Redesigning a minibinder against a bacterial single-stranded DNA-binding protein

A tryptophan on a beta strand is the landmark of this site, a broad aromatic ring on a surface that mixes hydrophobic and charged side chains. It belongs to our target, a single-stranded DNA-binding protein from Pseudomonadaceae. All structures and binding outcomes here come from computation, and none has been measured.

The target sequence is: MARSLNKVQLIGNVGGQPDCRVTSAGKQIAAFTLATGESWVDKETGATKEQVEWHRIVAFGKIAELIAQYVSKGSRLYIQGKQKTRVWEDKDGIKRYTTEVVVDMSGEVIFLDQKPAAEAARPSNTGTPAEPHDTPNTNYDSFDDEIPY

The starting design, a helical minibinder of 94 residues, is: SSLRELYEKLSGLFNDEERAYFRSLYEEFLRLVAEPEPDEDALDYVIALFRLHFVEYRRARAPEGPNERSRRFDAYANAFLDRLFDERDAALAR

Structure prediction before any mutation:
């Protein structure tokens, strides 16, 4: 069989608190949704247009452990995983498809530019923008100062 | 057993589409644990799908946060997930 590539890369914001679990053997599992957005200016009207896509994420192992430790609603993440689709039949016998991004040892998570809220629970970053905020773990050193926000 | 009892209680909270989906997933879990040499990655994937779709169930019915119905769902869901892990561990220990 020829070699293939199944890789999904996303940068977005976590929709709600990840649902995390540690097995009796110490294996971590995390489940959450991630929002990715696009915006552009409509050339004819000059108005800003926006579009958001929601992604289903399941993570395993060390990556899930890091997510459980550092990630909350609104956290901004880079995610690299693989696409997996499950086929099932609905109540009417019609085939339906459910797709998620799986992140395990072969994938990656990177916590991006979030500041902790006023709590000291997070080591460096939290995301609580005007309402949803990012809460990654990074150094506080002027990272925001160097990048236009 | 108590896994099936918990599933039936959860199933009572599902609509018809949810029930069809979760039944498919539950039957897959039962098939996997019954294998002579269960596939740990496949078991963990099915459990992760239960967790993921419980997150989505919760968001659809309690978008502003917990209420009485969502707390009842959470109690059954957490117990069910705990039992899924117990059955997974038992199957892998064989």
């Amino acid at each position: 069989m020829a070699r293939s590539l199944n890789k999904v890369q996303l940068i977005g914001n976590v929709g709600g608190q990840p649902d995390c679990r540690v097995t009796s053997a110490g294996k971590q599992i995390a489940a959450f949704t991630l929002a990715t957005g696009e915006s552009w200016v409509d050339k004819e009207t000059g108005a800003t247009k926006e579009q958001v896509e929601w992604h289903r994420i399941v993570a395993f192992g060390k990556i899930a452990e890091l997510i459980a430790q550092y990630v909350s609603k609104g956290s901004r993440l880079y995610i690299q995983g693989k696409q997996k689709t499950r086929v099932w039949e609905d109540k009417d016998g019609i085939k339906r498809y459910t797709t998620e991004v799986v992140v395990d040892m072969s994938g990656e998570v990177i916590f991006l530019d979030q500041k902790p809220a006023a709590e000291a629970a997070r080591p460096s970053n939290t995301g609580t923008p005007a309402e949803p905020h990012d809460t990654p773990n990074t150094n506080y050193d002027s990272f925001d100062d160097e990048i236009p926000y | 057993s108590s896994l099936r009892e918990l599933y039936e209680k959860l199933s009572g909270l599902f609509n018809d589409e949810e029930r069809a989906y979760f039944r498919s997933l539950y039957e897959e879990f039962l098939r996997l644990v019954a294998e002579p040499e269960p596939d740990e990655d496949a078991l963990d994937y099915v459990i992760a799908l239960f967790r993921l779709h419980f997150v989505e169930y919760r968001r659809a019915r309690a978008p502003e946060g917990p209420n009485e119905r969502s707390r009842r769902f959470d109690a059954y869901a957490n117990a069910f997930l705990d039992r899924l892990f117990d059955e997974r561990d038992a199957a892998l220990a064989r």

That tryptophan is target W88, and the binder's second helix rests A20 and Y21 against it. The third helix lies across the target's strands, meeting residues such as D19, K27, R56 and V58, while the fourth reaches target R21, T23 and S24. Each candidate makes one mutation in the best design so far and is compared with it.

The first candidate carries E56→N and is expected to be a much weaker binder. Binder E56 lies against target R56 and forms a salt bridge with it. Asparagine is shorter and uncharged, and with it the binder can no longer be placed reliably on the target. The lost ion pair is the likely cause, though this mutation changes charge and reach together.

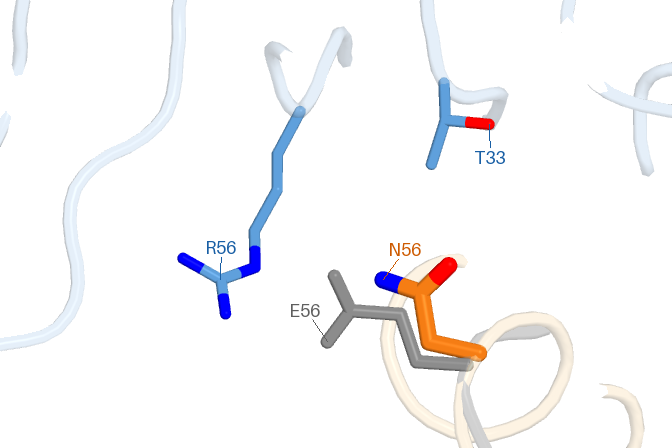
Binder E56→N is laid onto the earlier pose beside target T33 and R56, with the old side chain gray, the new one orange and target residues blue. Only one of the repeated predictions is pictured each time, with dashes for its possible hydrogen bonds; the discussion ignores those that don't recur across predictions.

With L52→E, the modelled interface deteriorates sharply. Binder L52 nestles among target A31, F32, R56 and V58, whereas the glutamate version has no trustworthy pose. An acid might seem a natural partner for the arginine, but the patch is mostly nonpolar, and burying a carboxylate there probably costs more than any pairing returns.

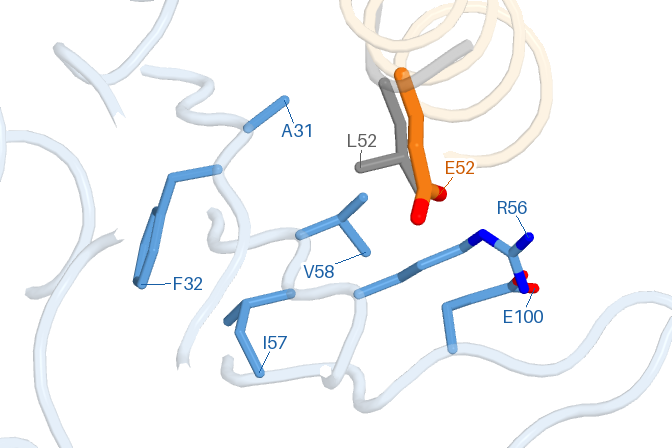
Binder L52→E is laid onto the earlier pose among target A31, F32, R56, I57, V58 and E100.

The mutation E40→A makes the design less likely to bind, by the model. Binder E40, on the third helix, has no consistent contact with the target, yet the alanine candidate cannot be positioned with confidence. The contacts do not explain this loss.

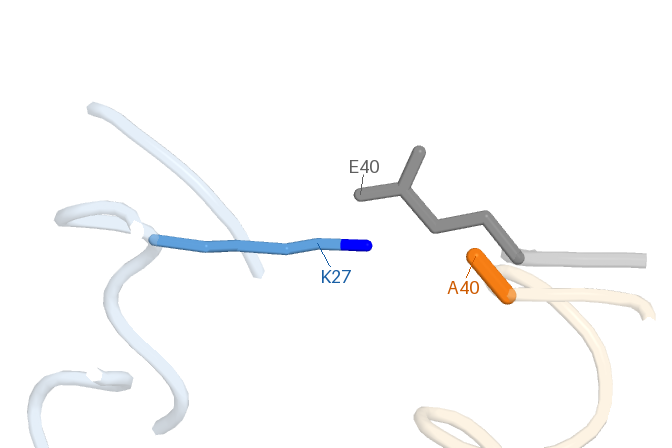
Binder E40→A is shown with target K27.

Next comes L52→D, which is predicted to be very harmful. The leucine's fit against target A31, F32, R56 and V58 again gives way to an uncertain placement. Aspartate brings the same charge as glutamate on a shorter side chain, so the two results suggest that this patch is a poor home for an acid of either length.

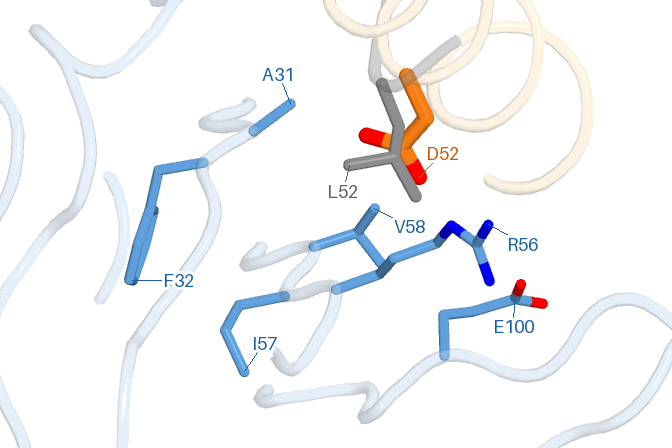
Binder L52→D is overlaid on the earlier pose with target A31, F32, R56, I57, V58 and E100.

With V46→I, the modelled interface improves greatly. Binder V46, on the third helix, has no steady partner on the target, and the isoleucine only grazes target R86. The binder as a whole shifts, however. Its Y21 gains a hydrogen bond to target R56, its S24 settles against target W88 and its R59 meets target G15, while its F85 leaves target I29. The extra methylene group probably acts by changing how the helices sit, since it touches so little itself. This candidate becomes the best design so far, and I46 is carried forward.

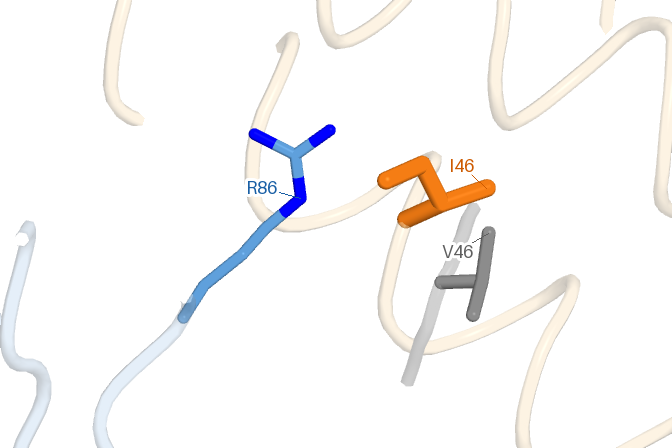
Binder V46→I is shown with target R86.

Tried on this new background, L52→E is expected to give a much weaker binder. The leucine here contacts target A31, F32, R56, I57 and V58, and with glutamate the model again finds no convincing arrangement. The shifted pose seems no more hospitable to a buried charge than the original.

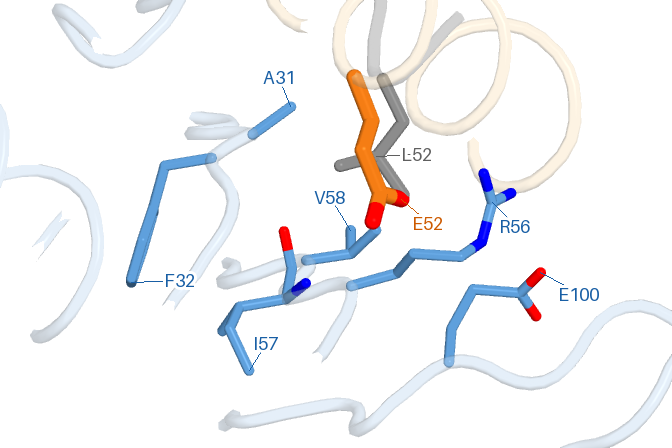
Binder L52→E is laid onto the pose of the earlier design among target A31, F32, R56, I57, V58 and E100.

The candidate with R59→Y is far less likely to bind, by the model. Binder R59 leans on target G15 and W54, and its replacement leaves the pose unresolved. Tyrosine can pack well against tryptophan, but its rigid ring may be unable to follow the path of a long, flexible arginine. The loss of positive charge could also contribute.

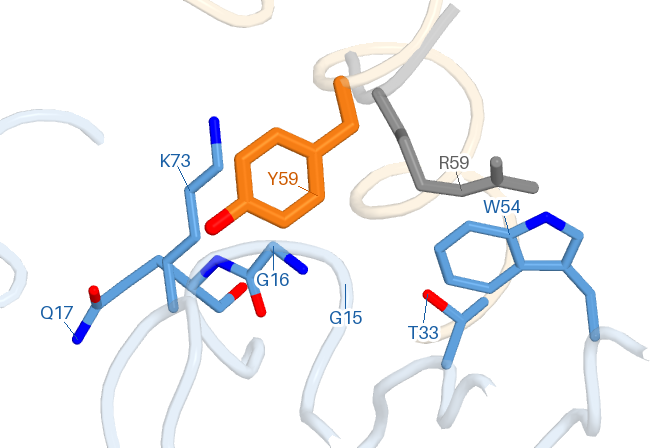
Binder R59→Y is overlaid on the earlier pose near target G15, G16, Q17, T33, W54 and K73.

On the second helix, E17→Q is predicted to be harmful. In the best design so far, binder E17 forms a salt bridge with target R96. Glutamine only brushes target W88, D90 and R96. Since the two side chains are nearly the same size, the missing charge is the simplest explanation.

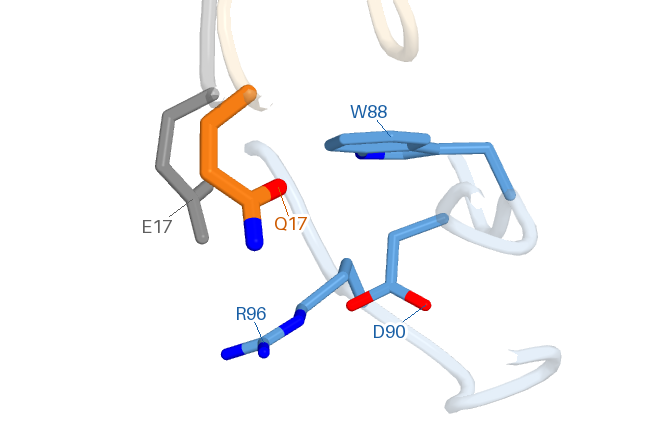
Binder E17→Q is shown with target W88, D90 and R96.

With E56→Q, the modelled interface deteriorates badly. The salt bridge to target R56 becomes a hydrogen bond, and the glutamine also touches target N137. The pose moves, bringing binder D44 against target K27 and binder F85 against target I29. Binder R59 loses target G15, and the backbone of binder P63 loses a hydrogen bond to target K73. Glutamine keeps the reach that asparagine lacks, yet both fare poorly, which points to negative charge as the requirement at binder position 56.

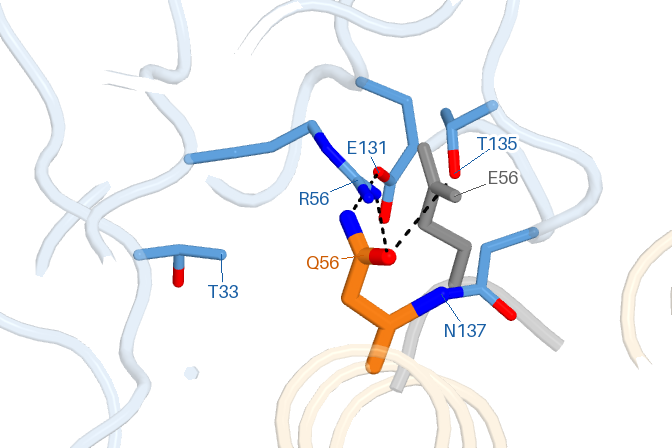
Binder E56→Q is shown with target T33, R56, E131, T135 and N137.

The candidate carrying E28→D is expected to be a stronger binder. Binder E28, on the second helix, makes only glancing contact with target R86, while aspartate forms a salt bridge with it. Binder F85 also regains its contact with target I29. The charge is unchanged, so the shorter side chain presumably holds its carboxylate in a better position for the arginine. D28 joins I46 in the best design so far.

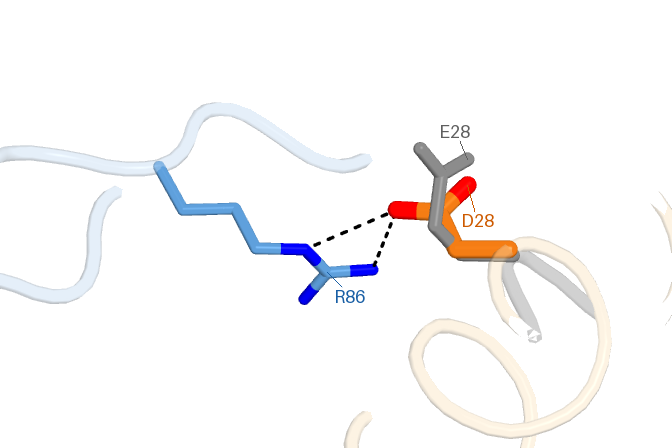
Binder E28→D is shown with target R86.

The mutation L52→M is predicted to be very harmful. Methionine keeps the leucine's contacts with target A31, F32 and R56 but loses target V58, and the pose shifts. Binder Y21 gives up its hydrogen bond to target R56, and binder S24 comes off target W88. Binder D16 and H53 now touch target K91 and R56 respectively, while binder E17 ends up near the similarly charged target D90. Hydrophobic character alone appears insufficient here, and leucine's branched shape may be what seats the helix.

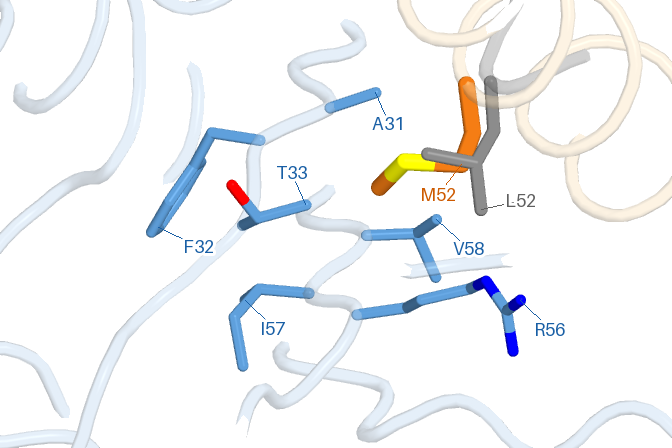
Binder L52→M is shown with the old binder laid onto the new pose, among target A31, F32, T33, R56, I57 and V58.

With L25→R, the design is much less likely to bind, by the model. Binder L25 rests against target R86, and the arginine candidate has no dependable placement. The mutation would set one positive charge beside another, so repulsion is a plausible cause, perhaps along with competition for binder D28.

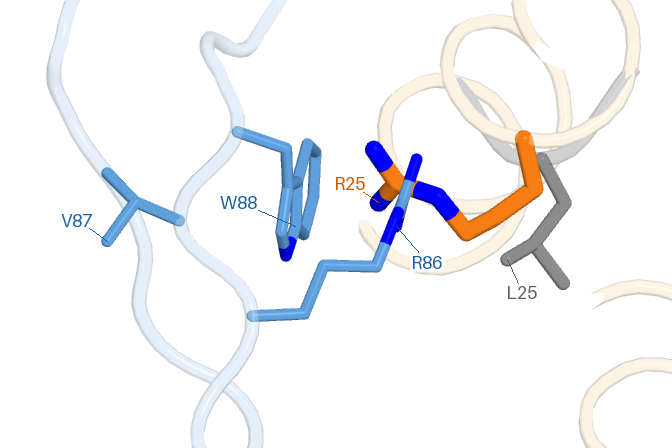
Binder L25→R is laid onto the earlier pose beside target R86, V87 and W88.

The mutation R51→M is predicted to be helpful. Binder R51 has mixed surroundings, forming a salt bridge with target D19 while lying against the positively charged target R21. Methionine still touches both and extends its packing to target C20, I29, A30 and A31. Elsewhere, binder N78 gains a hydrogen bond to target R21, while the salt bridges from binder R58 to target D19 and from binder D82 to target R21 disappear. Broader packing and relief from repulsion apparently outweigh the lost ion pairs. M51 is carried forward with D28 and I46.

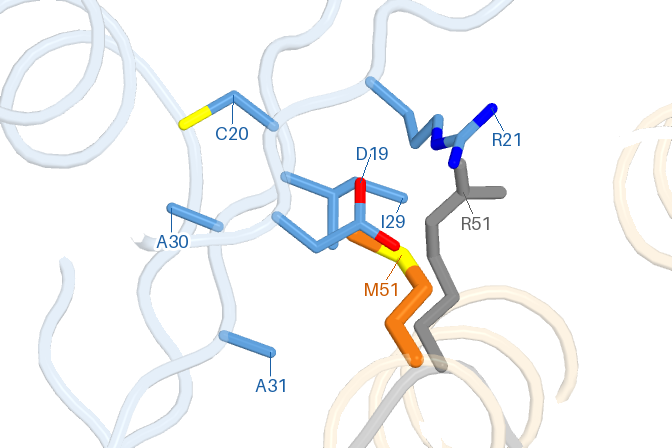
Binder R51→M is shown with target D19, C20, R21, I29, A30 and A31.

With A60→E, the modelled interface is essentially unchanged. Neither alanine nor glutamate holds a contact with the target from this part of the third helix, so the added charge seems to have little to act on. The mutation is not kept.

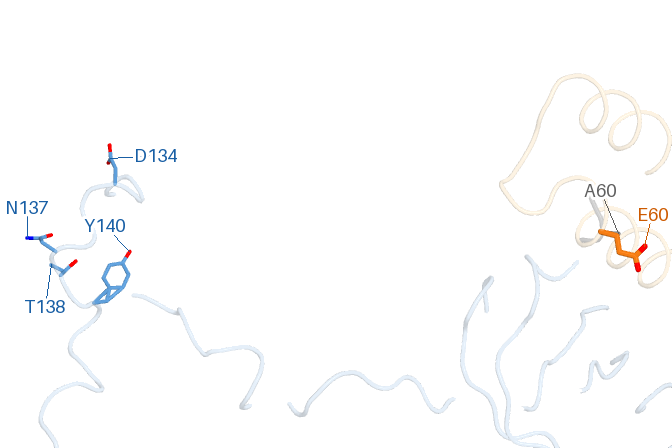
Binder A60→E is shown with target D134, N137, T138 and Y140.

The mutation R61→Y is predicted to be harmless but brings no gain. Neither side chain engages the target in a lasting way. That probably explains why a substitution so costly at binder position 59 is tolerated here, where the twist of the helix points it in another direction. The best design so far retains R61.

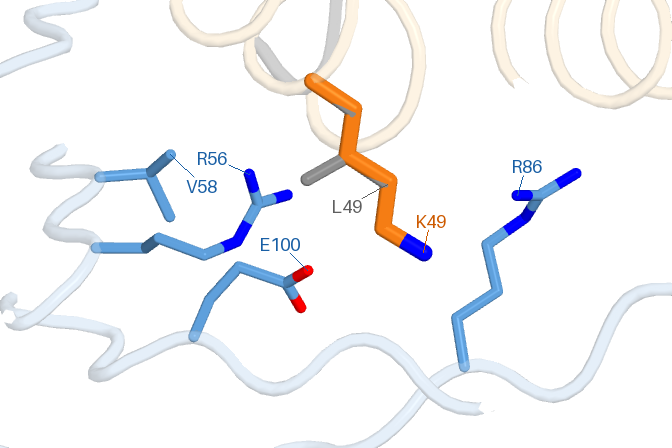
Binder L49→K is laid onto the earlier pose near target R56, V58, R86 and E100.



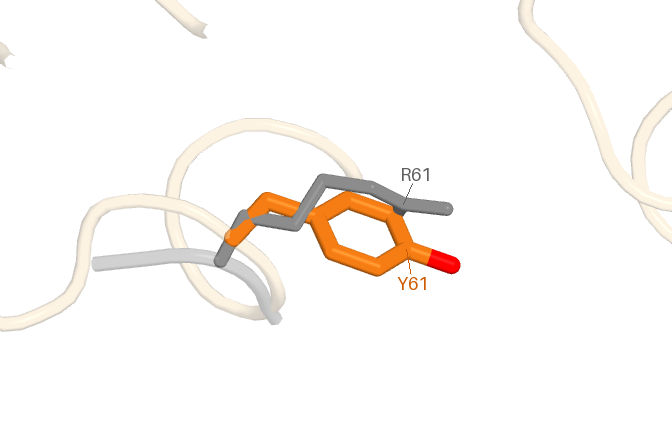
Binder R61→Y is shown with the old binder laid onto the new pose and no target residue close enough to draw.

Between A60→E and R61→Y in the run comes L49→K, which is expected to give a much weaker binder. Binder L49 lies against target E100, so lysine might appear to offer a salt bridge, but the model cannot settle on a pose for it. Leucine's nonpolar packing may matter more than that possible pairing, and the target's nearby arginines may disfavor another positive charge.

The candidate with P63→I is about as likely to bind, by the model, as the best design so far. Binder P63 has no persistent target contact in this background, and isoleucine gains none. Removing a proline can change a helix considerably, but here it has no evident effect on the interface, and the mutation is left behind.

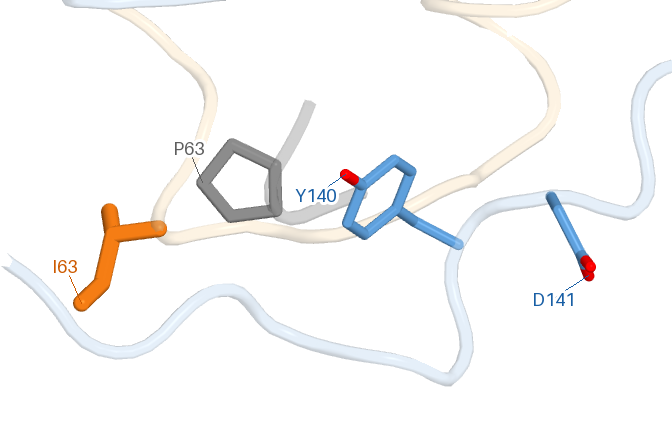
Binder P63→I is shown with target Y140 and D141.

The best design overall combines E28→D, V46→I and R51→M. Its interface is modelled with confidence, and it is expected to be a much stronger binder than the starting design.

Its sequence is: SSLRELYEKLSGLFNDEERAYFRSLYEDFLRLVAEPEPDEDALDYIIALFMLHFVEYRRARAPEGPNERSRRFDAYANAFLDRLFDERDAALAR

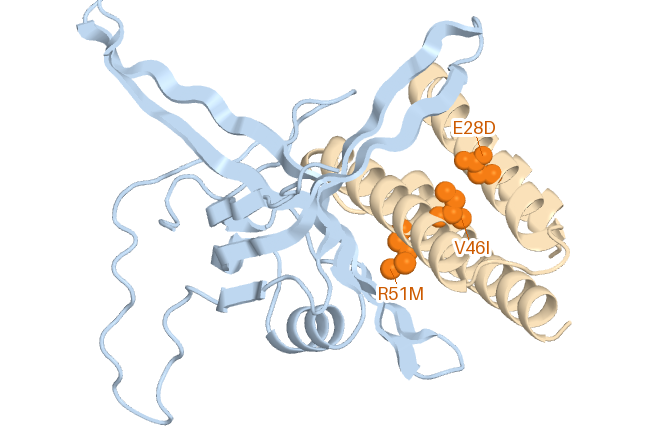
The final complex is shown with the target pale blue, the binder pale orange and the side chains that differ from the start as orange spheres.

Against this target, the predictions favor a binder whose third helix lays closely fitting nonpolar side chains on the strands. That means leucine at binder position 52 against target A31, F32, R56 and V58, leucine at 49 against target E100, and methionine at 51 spanning target D19 to R21 and I29 to A31. Isoleucine is preferred to valine at binder position 46, apparently for its effect on the pose. Binder A20, Y21 and S24 cover target W88, and binder F85 meets target R21, T23 and I29, though no mutation tests these positions.

Around that center, the predictions favor acids facing the target's arginines, with glutamate at binder position 56 for target R56 and aspartate at 28 for target R86. They also favor keeping binder L25 against target R86 and binder R59 against target G15 and W54. Binder E17 and E40 outperform their tested replacements, although neither is a steady contact in the final model. The changes to avoid are charges at binder positions 25, 49 and 52, methionine at 52, neutral amides at 56 and tyrosine at 59. Binder positions 60, 61 and 63 accept the substitutions tried, with no predicted benefit.